Researcher: The target is a DUF2325 domain-containing protein: MSVVIIGGNDRMISEYKQICKEYQCKAKVFTQMPGNLKGQIGNPDLLVLFTSTVSHKMINSALKEASKKNLSIARCHSASSTALKSILSDHFIVS

The starting nanobody, numbered sequentially, is: DVQLVESGGGLVQPGGSLRLSCAASESILRDYNVAWYRQGPGEQRELVAVIFRSGKTQYADSVKGRFTISRDNAKNMVYLLMSNLRPEDTAVYYCNRPGQGPWGQGTQVTVSS

Here is the predicted structure of the unmutated complex.
Amino acid sequence: MSVVIIGGNDRMISEYKQICKEYQCKAKVFTQMPGNLKGQIGNPDLLVLFTSTVSHKMINSALKEASKKNLSIARCHSASSTALKSILSDHFIVS
Amino acid sequence: DVQLVESGGGLVQPGGSLRLSCAASESILRDYNVAWYRQGPGEQRELVAVIFRSGKTQYADSVKGRFTISRDNAKNMVYLLMSNLRPEDTAVYYCNRPGQGPWGQGTQVTVSS
Repeated sequence: MSVVIIGGNDRMISEYKQICKEYQCKAKVFTQMPGNLKGQIGNPDLLVLFTSTVSHKMINSALKEASKKNLSIARCHSASSTALKSILSDHFIVS
Repeated sequence: DVQLVESGGGLVQPGGSLRLSCAASESILRDYNVAWYRQGPGEQRELVAVIFRSGKTQYADSVKGRFTISRDNAKNMVYLLMSNLRPEDTAVYYCNRPGQGPWGQGTQVTVSS
């Protein structure tokens, strides 16, 4: 299973990846908007958007790309480990 | 938001089978991840099975090998085929898009001799 995370804290990238691994997911984490959003997002099983750490322009761009590809997207203001676990528990089975 | 409607529950004997159905009134289900959850008496709702838009599936350990989630794009339906049912499978079953609300009414499955 695959997850793309946009936003969050640079210092938490390893923790985000470890949390996703507990849900049998490989994660790509972009704490800032990638230059090639379309190519970098791909077709993940879930797109997570941490809105507190990204601009409105980045939010709108991510939402637009998700809509074009019919991606599952979860938006959350908080970028904490607890917030990520809550999102993933609704979407994936814990290993 | 998309409203999903569950059906197909009933009373069945241990070892029996049921097929639950999940229908959308206004949206094409093939574009979404769809999951089945269940809530037994006095218990918290638990994720049982997921079918991802990609066609990949996941199952809780308690139902693996006995339950099958599937999608019929021609009918715009998601199903949960439950086989070799046990009394502990007794619950209200809900389908939903993961992370979305609101919940439907659910469909009752009762496994009793």

Modeller: All structures and binding outcomes here are computed predictions, not measurements.

Researcher: What about serine in place of Ile28 (CDR1), leucine for Phe52 and glycine for Ser54 (CDR2), and arginine for Pro98 (CDR3)?

Modeller: Predicted binding is greatly reduced. Phe52 originally rests against the target's Met1, Asp45 and Phe92, and Pro98 against its His91. The mutant has no reliable placement, so no single replacement can be blamed.

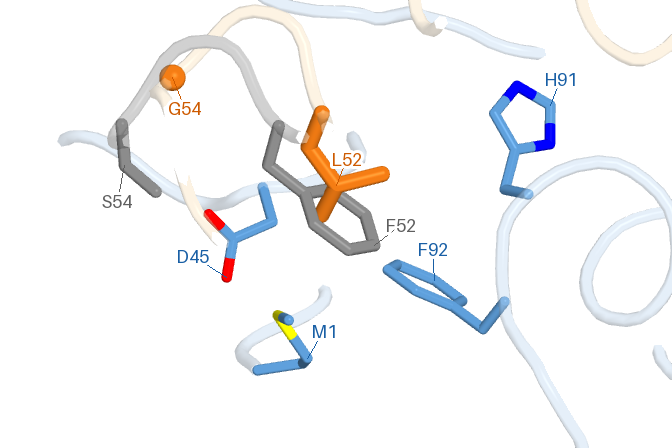
Leu52 and Gly54 replacements with target Met1, Asp45, His91 and Phe92; old side chains are gray, new ones orange and target residues blue. Dashes in these pictures mark polar contacts in a single prediction; some don't hold up in repeat predictions, and the text doesn't count them.

Researcher: And asparagine for Asp31 (CDR1), proline for Phe52, phenylalanine for Pro98 and valine for Gly99 (CDR3)?

Modeller: These are expected to hurt. They alter residues facing the target's Asn70, Met1 and His91, but the resulting arrangement is too uncertain to interpret.

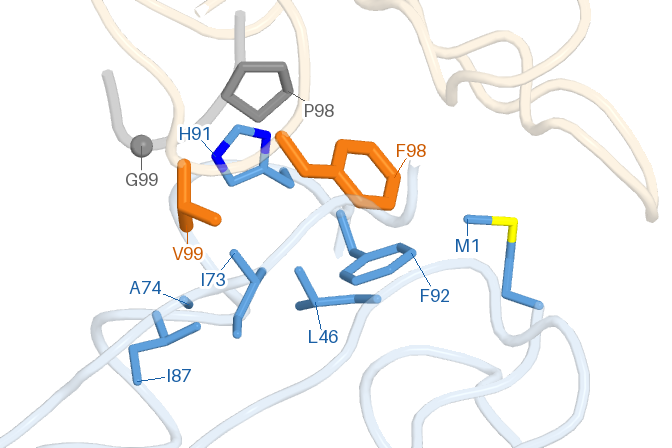
Phe98 and Val99 replacements with target residues including Ile73, His91 and Phe92.

Researcher: Glutamine in place of Pro98, alone?

Modeller: Predicted binding is improved, making this the working design. Unlike proline, glutamine can donate hydrogen bonds. It keeps contact with target His91 and bonds to that residue's backbone and to Ser72. The binder's Gln100 gains a bond to Ile73's backbone, although framework Tyr37 loses one to Asp90's.

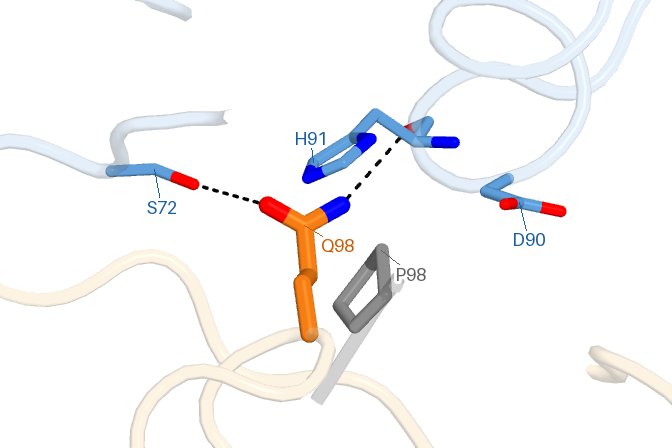
The Gln98 replacement with target Ser72, Asp90 and His91.

Researcher: Valine in place of Phe52?

Modeller: The calculation disfavors it. Valine still meets target Met1 and Asp45 but no longer reaches Phe92, and probably fills less space without adding a polar bond.

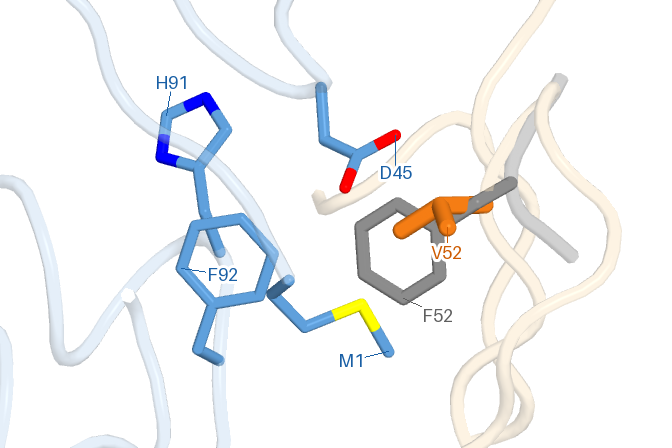
The Val52 replacement with target Met1, Asp45, His91 and Phe92.

Researcher: Alanine for Asp31 and serine for Tyr32 in CDR1, with leucine for Arg53 and alanine for Tyr59 in CDR2?

Modeller: This is predicted to weaken binding. Asp31's hydrogen bond and Tyr32's contact with target Asn70 disappear, as do Arg53's bonds to Asn43 and the Lys69 backbone. Any of these losses could contribute.

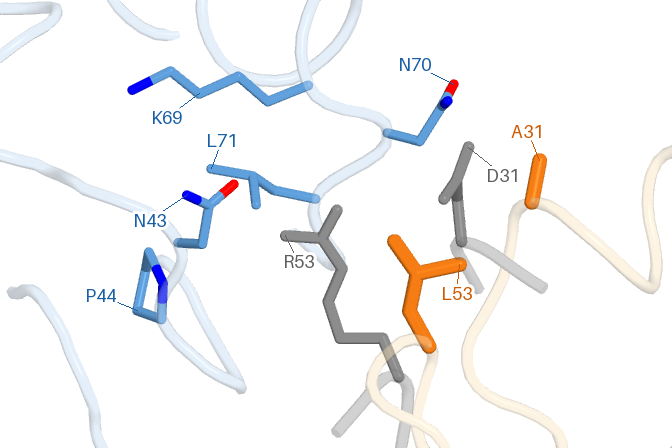
Leu53 and Ala31 replacements with target residues including Asn43, Lys69 and Asn70.

Researcher: Asparagine for Phe52, methionine for Lys56 (CDR2), valine for Gly99 and glutamate for Gln100 (CDR3)?

Modeller: Together they are expected to help, and all enter the working design. Asn52 gives up target Phe92 but hydrogen-bonds to Asp45, a natural partner for an amide. The binder's Asn33 also bonds to Asp45, Tyr32 bonds to Asn70, and Tyr37 regains Asp90. Met56 and Val99 only graze the target, and Glu100 loses contact with Ser72 and Ile73. Individual credit remains unclear.

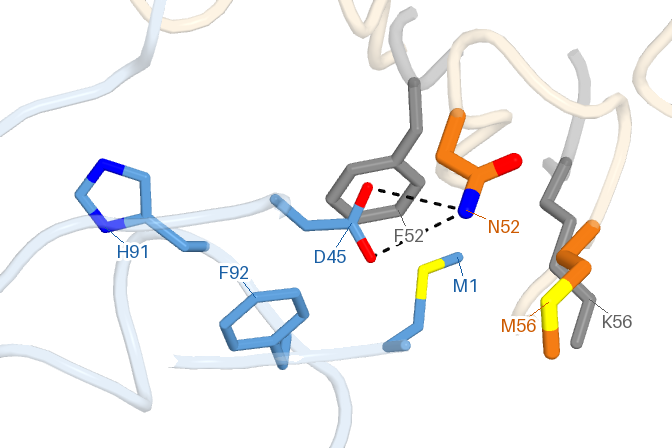
Asn52 and Met56 replacements with target Met1, Asp45, His91 and Phe92.

Researcher: Isoleucine in place of Leu29, in CDR1?

Modeller: Predicted binding is essentially unchanged. Neither residue makes lasting contact with the target, and leucine stays.

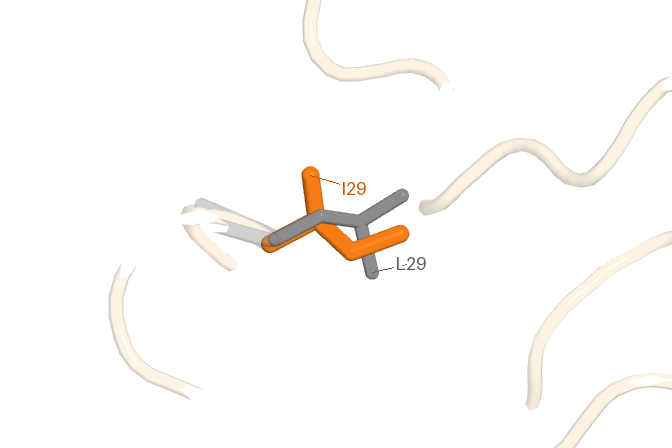
The Ile29 replacement, with no target residue close enough to draw.

Researcher: Proline in place of Asn52?

Modeller: That is expected to hurt. Proline lacks the side-chain amide and leaves target Met1 and Asp45, while the binder's Asn33 also loses a bond to Asp45. A new salt bridge from Glu100 to target Arg75 apparently cannot compensate.

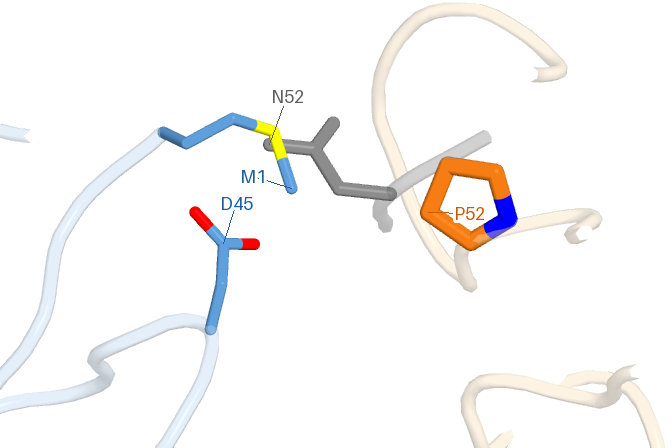
The Pro52 replacement with target Met1 and Asp45.

Researcher: Asparagine for Asp31, isoleucine for both Tyr32 and Arg53, and tryptophan for Thr57 (CDR2)?

Modeller: The calculation strongly disfavors this mutant and cannot place it reliably. Isoleucine side chains cannot supply the hydrogen bonds that Tyr32 makes to target Asn70 and Arg53 makes to Lys69's backbone, which may contribute.

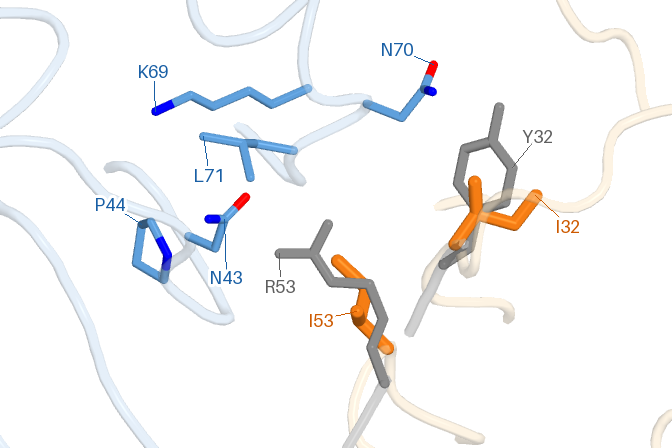
Ile53 and Ile32 replacements with target residues including Asn43, Lys69 and Asn70.

Researcher: Just isoleucine in place of Thr57?

Modeller: Predicted binding is sharply reduced. Threonine only brushes target Met1, and isoleucine makes no stable contact, which hardly explains the drop. The effect may be indirect, since the binder's Asn33 and Asn52 both lose contacts with Asp45.

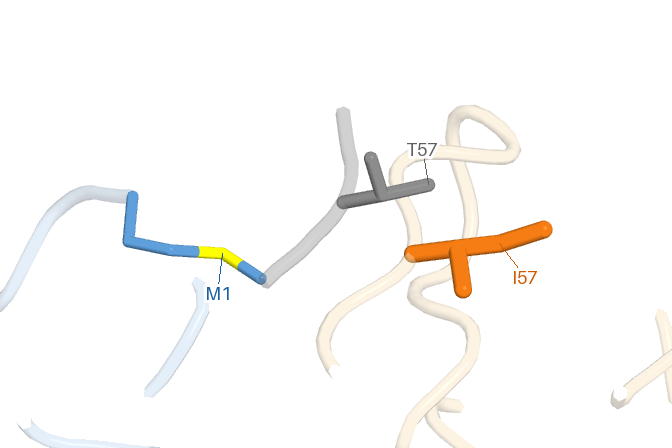
The Ile57 replacement with target Met1.

Researcher: Glutamate for Asp31, tryptophan for Tyr32, aspartate for Asn52 and serine for Thr57?

Modeller: They are predicted to weaken binding greatly. No trustworthy complex emerges. Asp52 would put a negative charge beside target Asp45, so repulsion is one possible cause.

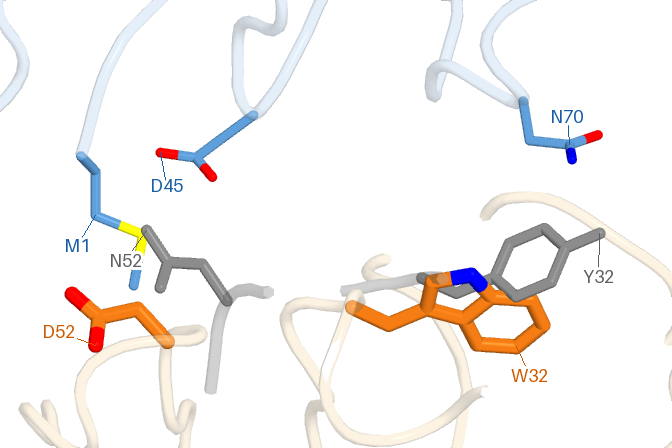
Asp52 and Trp32 replacements with target Met1, Asp45 and Asn70.

Researcher: Lysine in place of Tyr59?

Modeller: Predicted binding stays about level. Both side chains merely skim target Ile93, suggesting a peripheral position. Tyrosine stays.

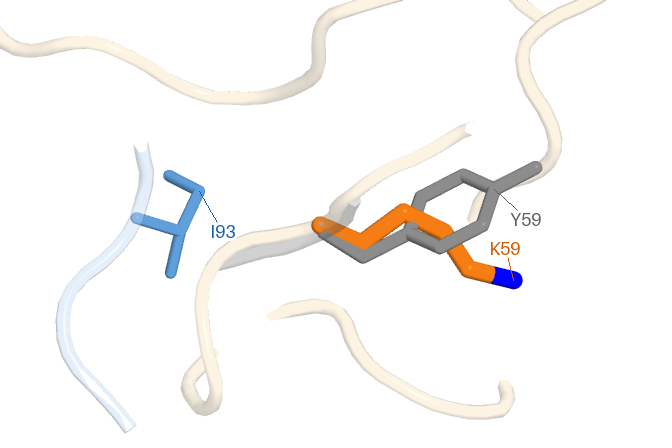
The Lys59 replacement with target Ile93.

Researcher: Lysine for Tyr32, phenylalanine for Val50 (CDR2), isoleucine for Arg53 and serine for Thr57?

Modeller: These are expected to hurt badly. The side chains bonding to target Asn70 and Lys69 are replaced, and a ring might crowd Met1 and His91, which Val50 lightly touches. With no dependable structure, the cause stays uncertain.

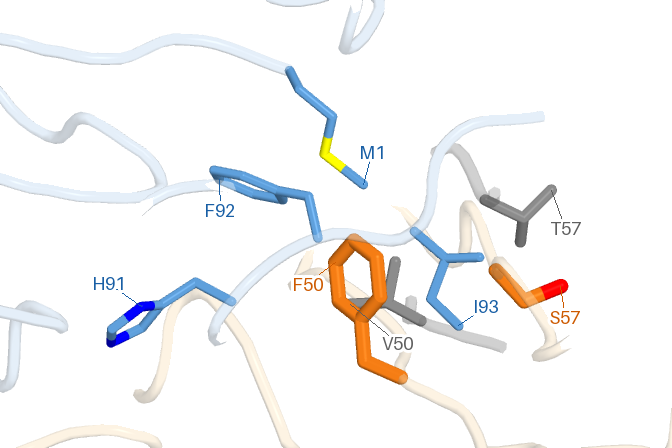
Phe50 and Ser57 replacements with target Met1, His91, Phe92 and Ile93.

Researcher: Glutamine for Tyr32, lysine for Asn52, phenylalanine for Tyr59 and tyrosine for Gln98?

Modeller: Predicted binding is much reduced. The replaced residues include partners of target Asn70, Asp45, Ser72 and His91. Lysine could in principle pair with Asp45, but the mutant's position is too uncertain to tell.

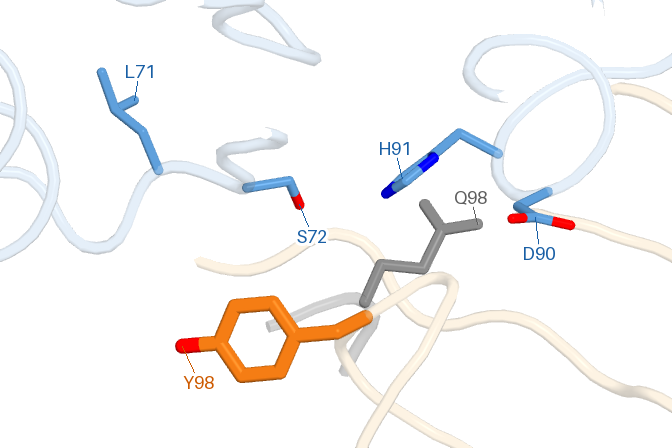
The Tyr98 replacement laid onto the earlier design's pose, with target Leu71, Ser72, Asp90 and His91.

Researcher: Alanine in place of Gln58, in CDR2?

Modeller: It is strongly disfavored by the calculation. Glutamine lies against target Met1, Phe92 and Ile93 and hydrogen-bonds to the backbones of Tyr23 and Ile93. Alanine keeps only contact with Ile93, and the binder's Asn33 and Asn52 lose bonds to Asp45. Glutamine's length and amide both seem useful.

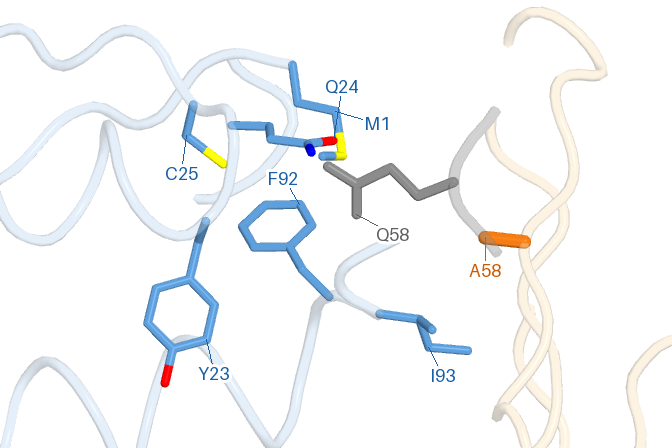
The Ala58 replacement with target residues including Met1, Tyr23, Phe92 and Ile93.

Researcher: Tyrosine in place of Arg53?

Modeller: This is predicted to weaken binding substantially. A hydrogen bond to the backbone of target Lys69 is traded for one to Asn43's, and the binder's Gln58 loses its bond to Tyr23. Arginine's flexibility or charge may matter, though these contacts don't explain so large a drop.

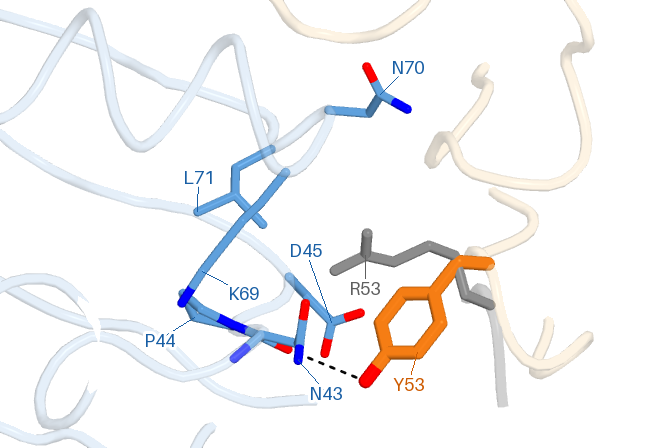
The Tyr53 replacement with target residues including Asn43, Asp45 and Lys69.

Researcher: Tyrosine in place of Asn33, in CDR1?

Modeller: Predicted binding is improved, and Tyr33 joins the working design. Asparagine hydrogen-bonds to target Asp45. Tyrosine instead spans Asp45, His91 and Phe92 and bonds to His91's backbone, probably filling the site better. In CDR3, Arg97 gains bonds to target Asn70 and Ser72, and Gln98 to Ile73, while Tyr32, Arg53 and Gln58 lose bonds to Asn70, Lys69 and Tyr23, respectively.

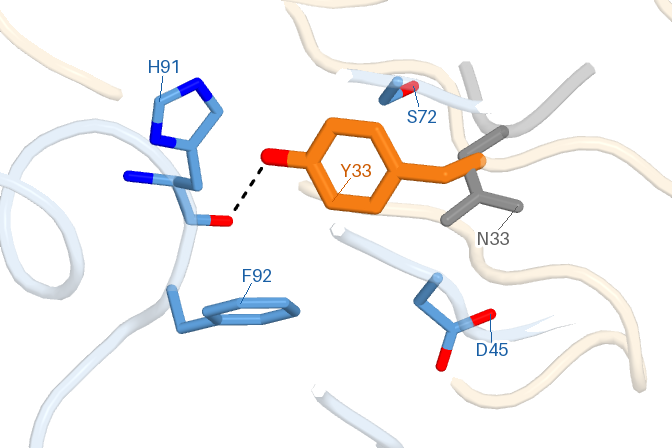
The Tyr33 replacement with target Asp45, Ser72, His91 and Phe92.

Researcher: Leucine in place of Arg53, alone?

Modeller: That is expected to hurt severely, and the complex cannot be placed with confidence. Arginine now only rests against target Asn43, so the contacts don't account for the result.

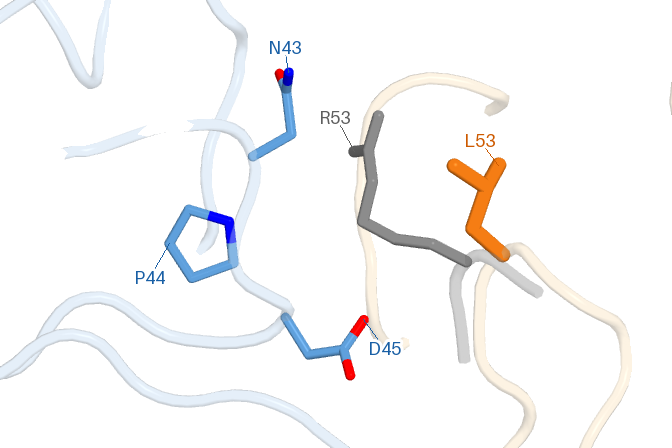
The Leu53 replacement laid onto the earlier design's pose, with target Asn43, Pro44 and Asp45.

Researcher: Aspartate for Tyr32, glutamine for Tyr59, glutamate for Arg97 and aspartate for Glu100?

Modeller: The calculation heavily disfavors them and yields no credible arrangement. Glu100 forms a salt bridge with target Arg75 in the working design, which shorter aspartate might miss. Reversing Arg97's charge or removing Tyr32's ring beside Asn70 could also contribute.

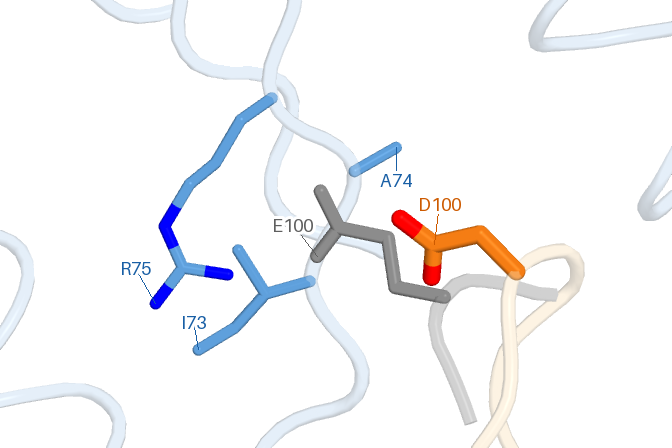
The Asp100 replacement laid onto the earlier design's pose, with target Ile73, Ala74 and Arg75.

Researcher: Which design is best overall?

Modeller: The one carrying Tyr33, Asn52, Met56, Gln98, Val99 and Glu100, with a confidently modelled interface and far better predicted binding than the start: DVQLVESGGGLVQPGGSLRLSCAASESILRDYYVAWYRQGPGEQRELVAVINRSGMTQYADSVKGRFTISRDNAKNMVYLLMSNLRPEDTAVYYCNRQVEGPWGQGTQVTVSS

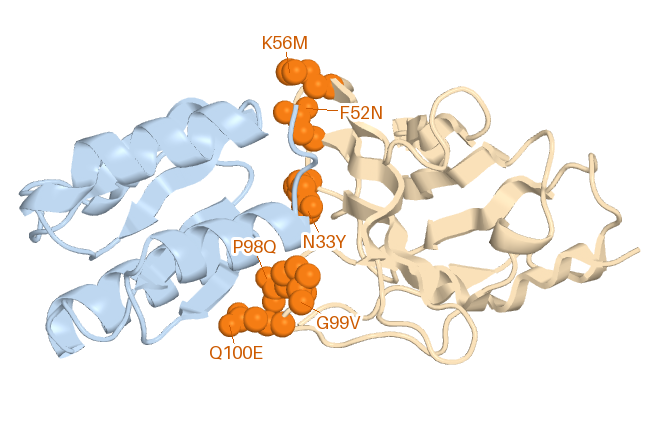
The final complex, target pale blue and binder pale orange, with changed side chains as orange spheres.

Researcher: What does this target want from a binder?

Modeller: The predictions favor side chains that combine close contact with hydrogen bonding. Binder position 33 suits tyrosine, across target Asp45, His91 and Phe92. Position 58 suits glutamine, along Met1, Phe92 and Ile93. Glutamine is also favored at 98, where it ends up bonding to the backbone of target Ile73. Asn52 against Asp45 and Glu100 against Arg75 fit chemically, although they arrive in a group. Framework Tyr37 and Leu47, with Arg97 and Val99, add contacts along target residues 70–72 and 90–93.

The predictions also favor keeping Arg53 and Thr57, despite their sparse contacts, and perhaps Tyr32, which is only ever changed in groups. They argue against valine or proline at 52, leucine or tyrosine at 53, isoleucine at 57 and alanine at 58.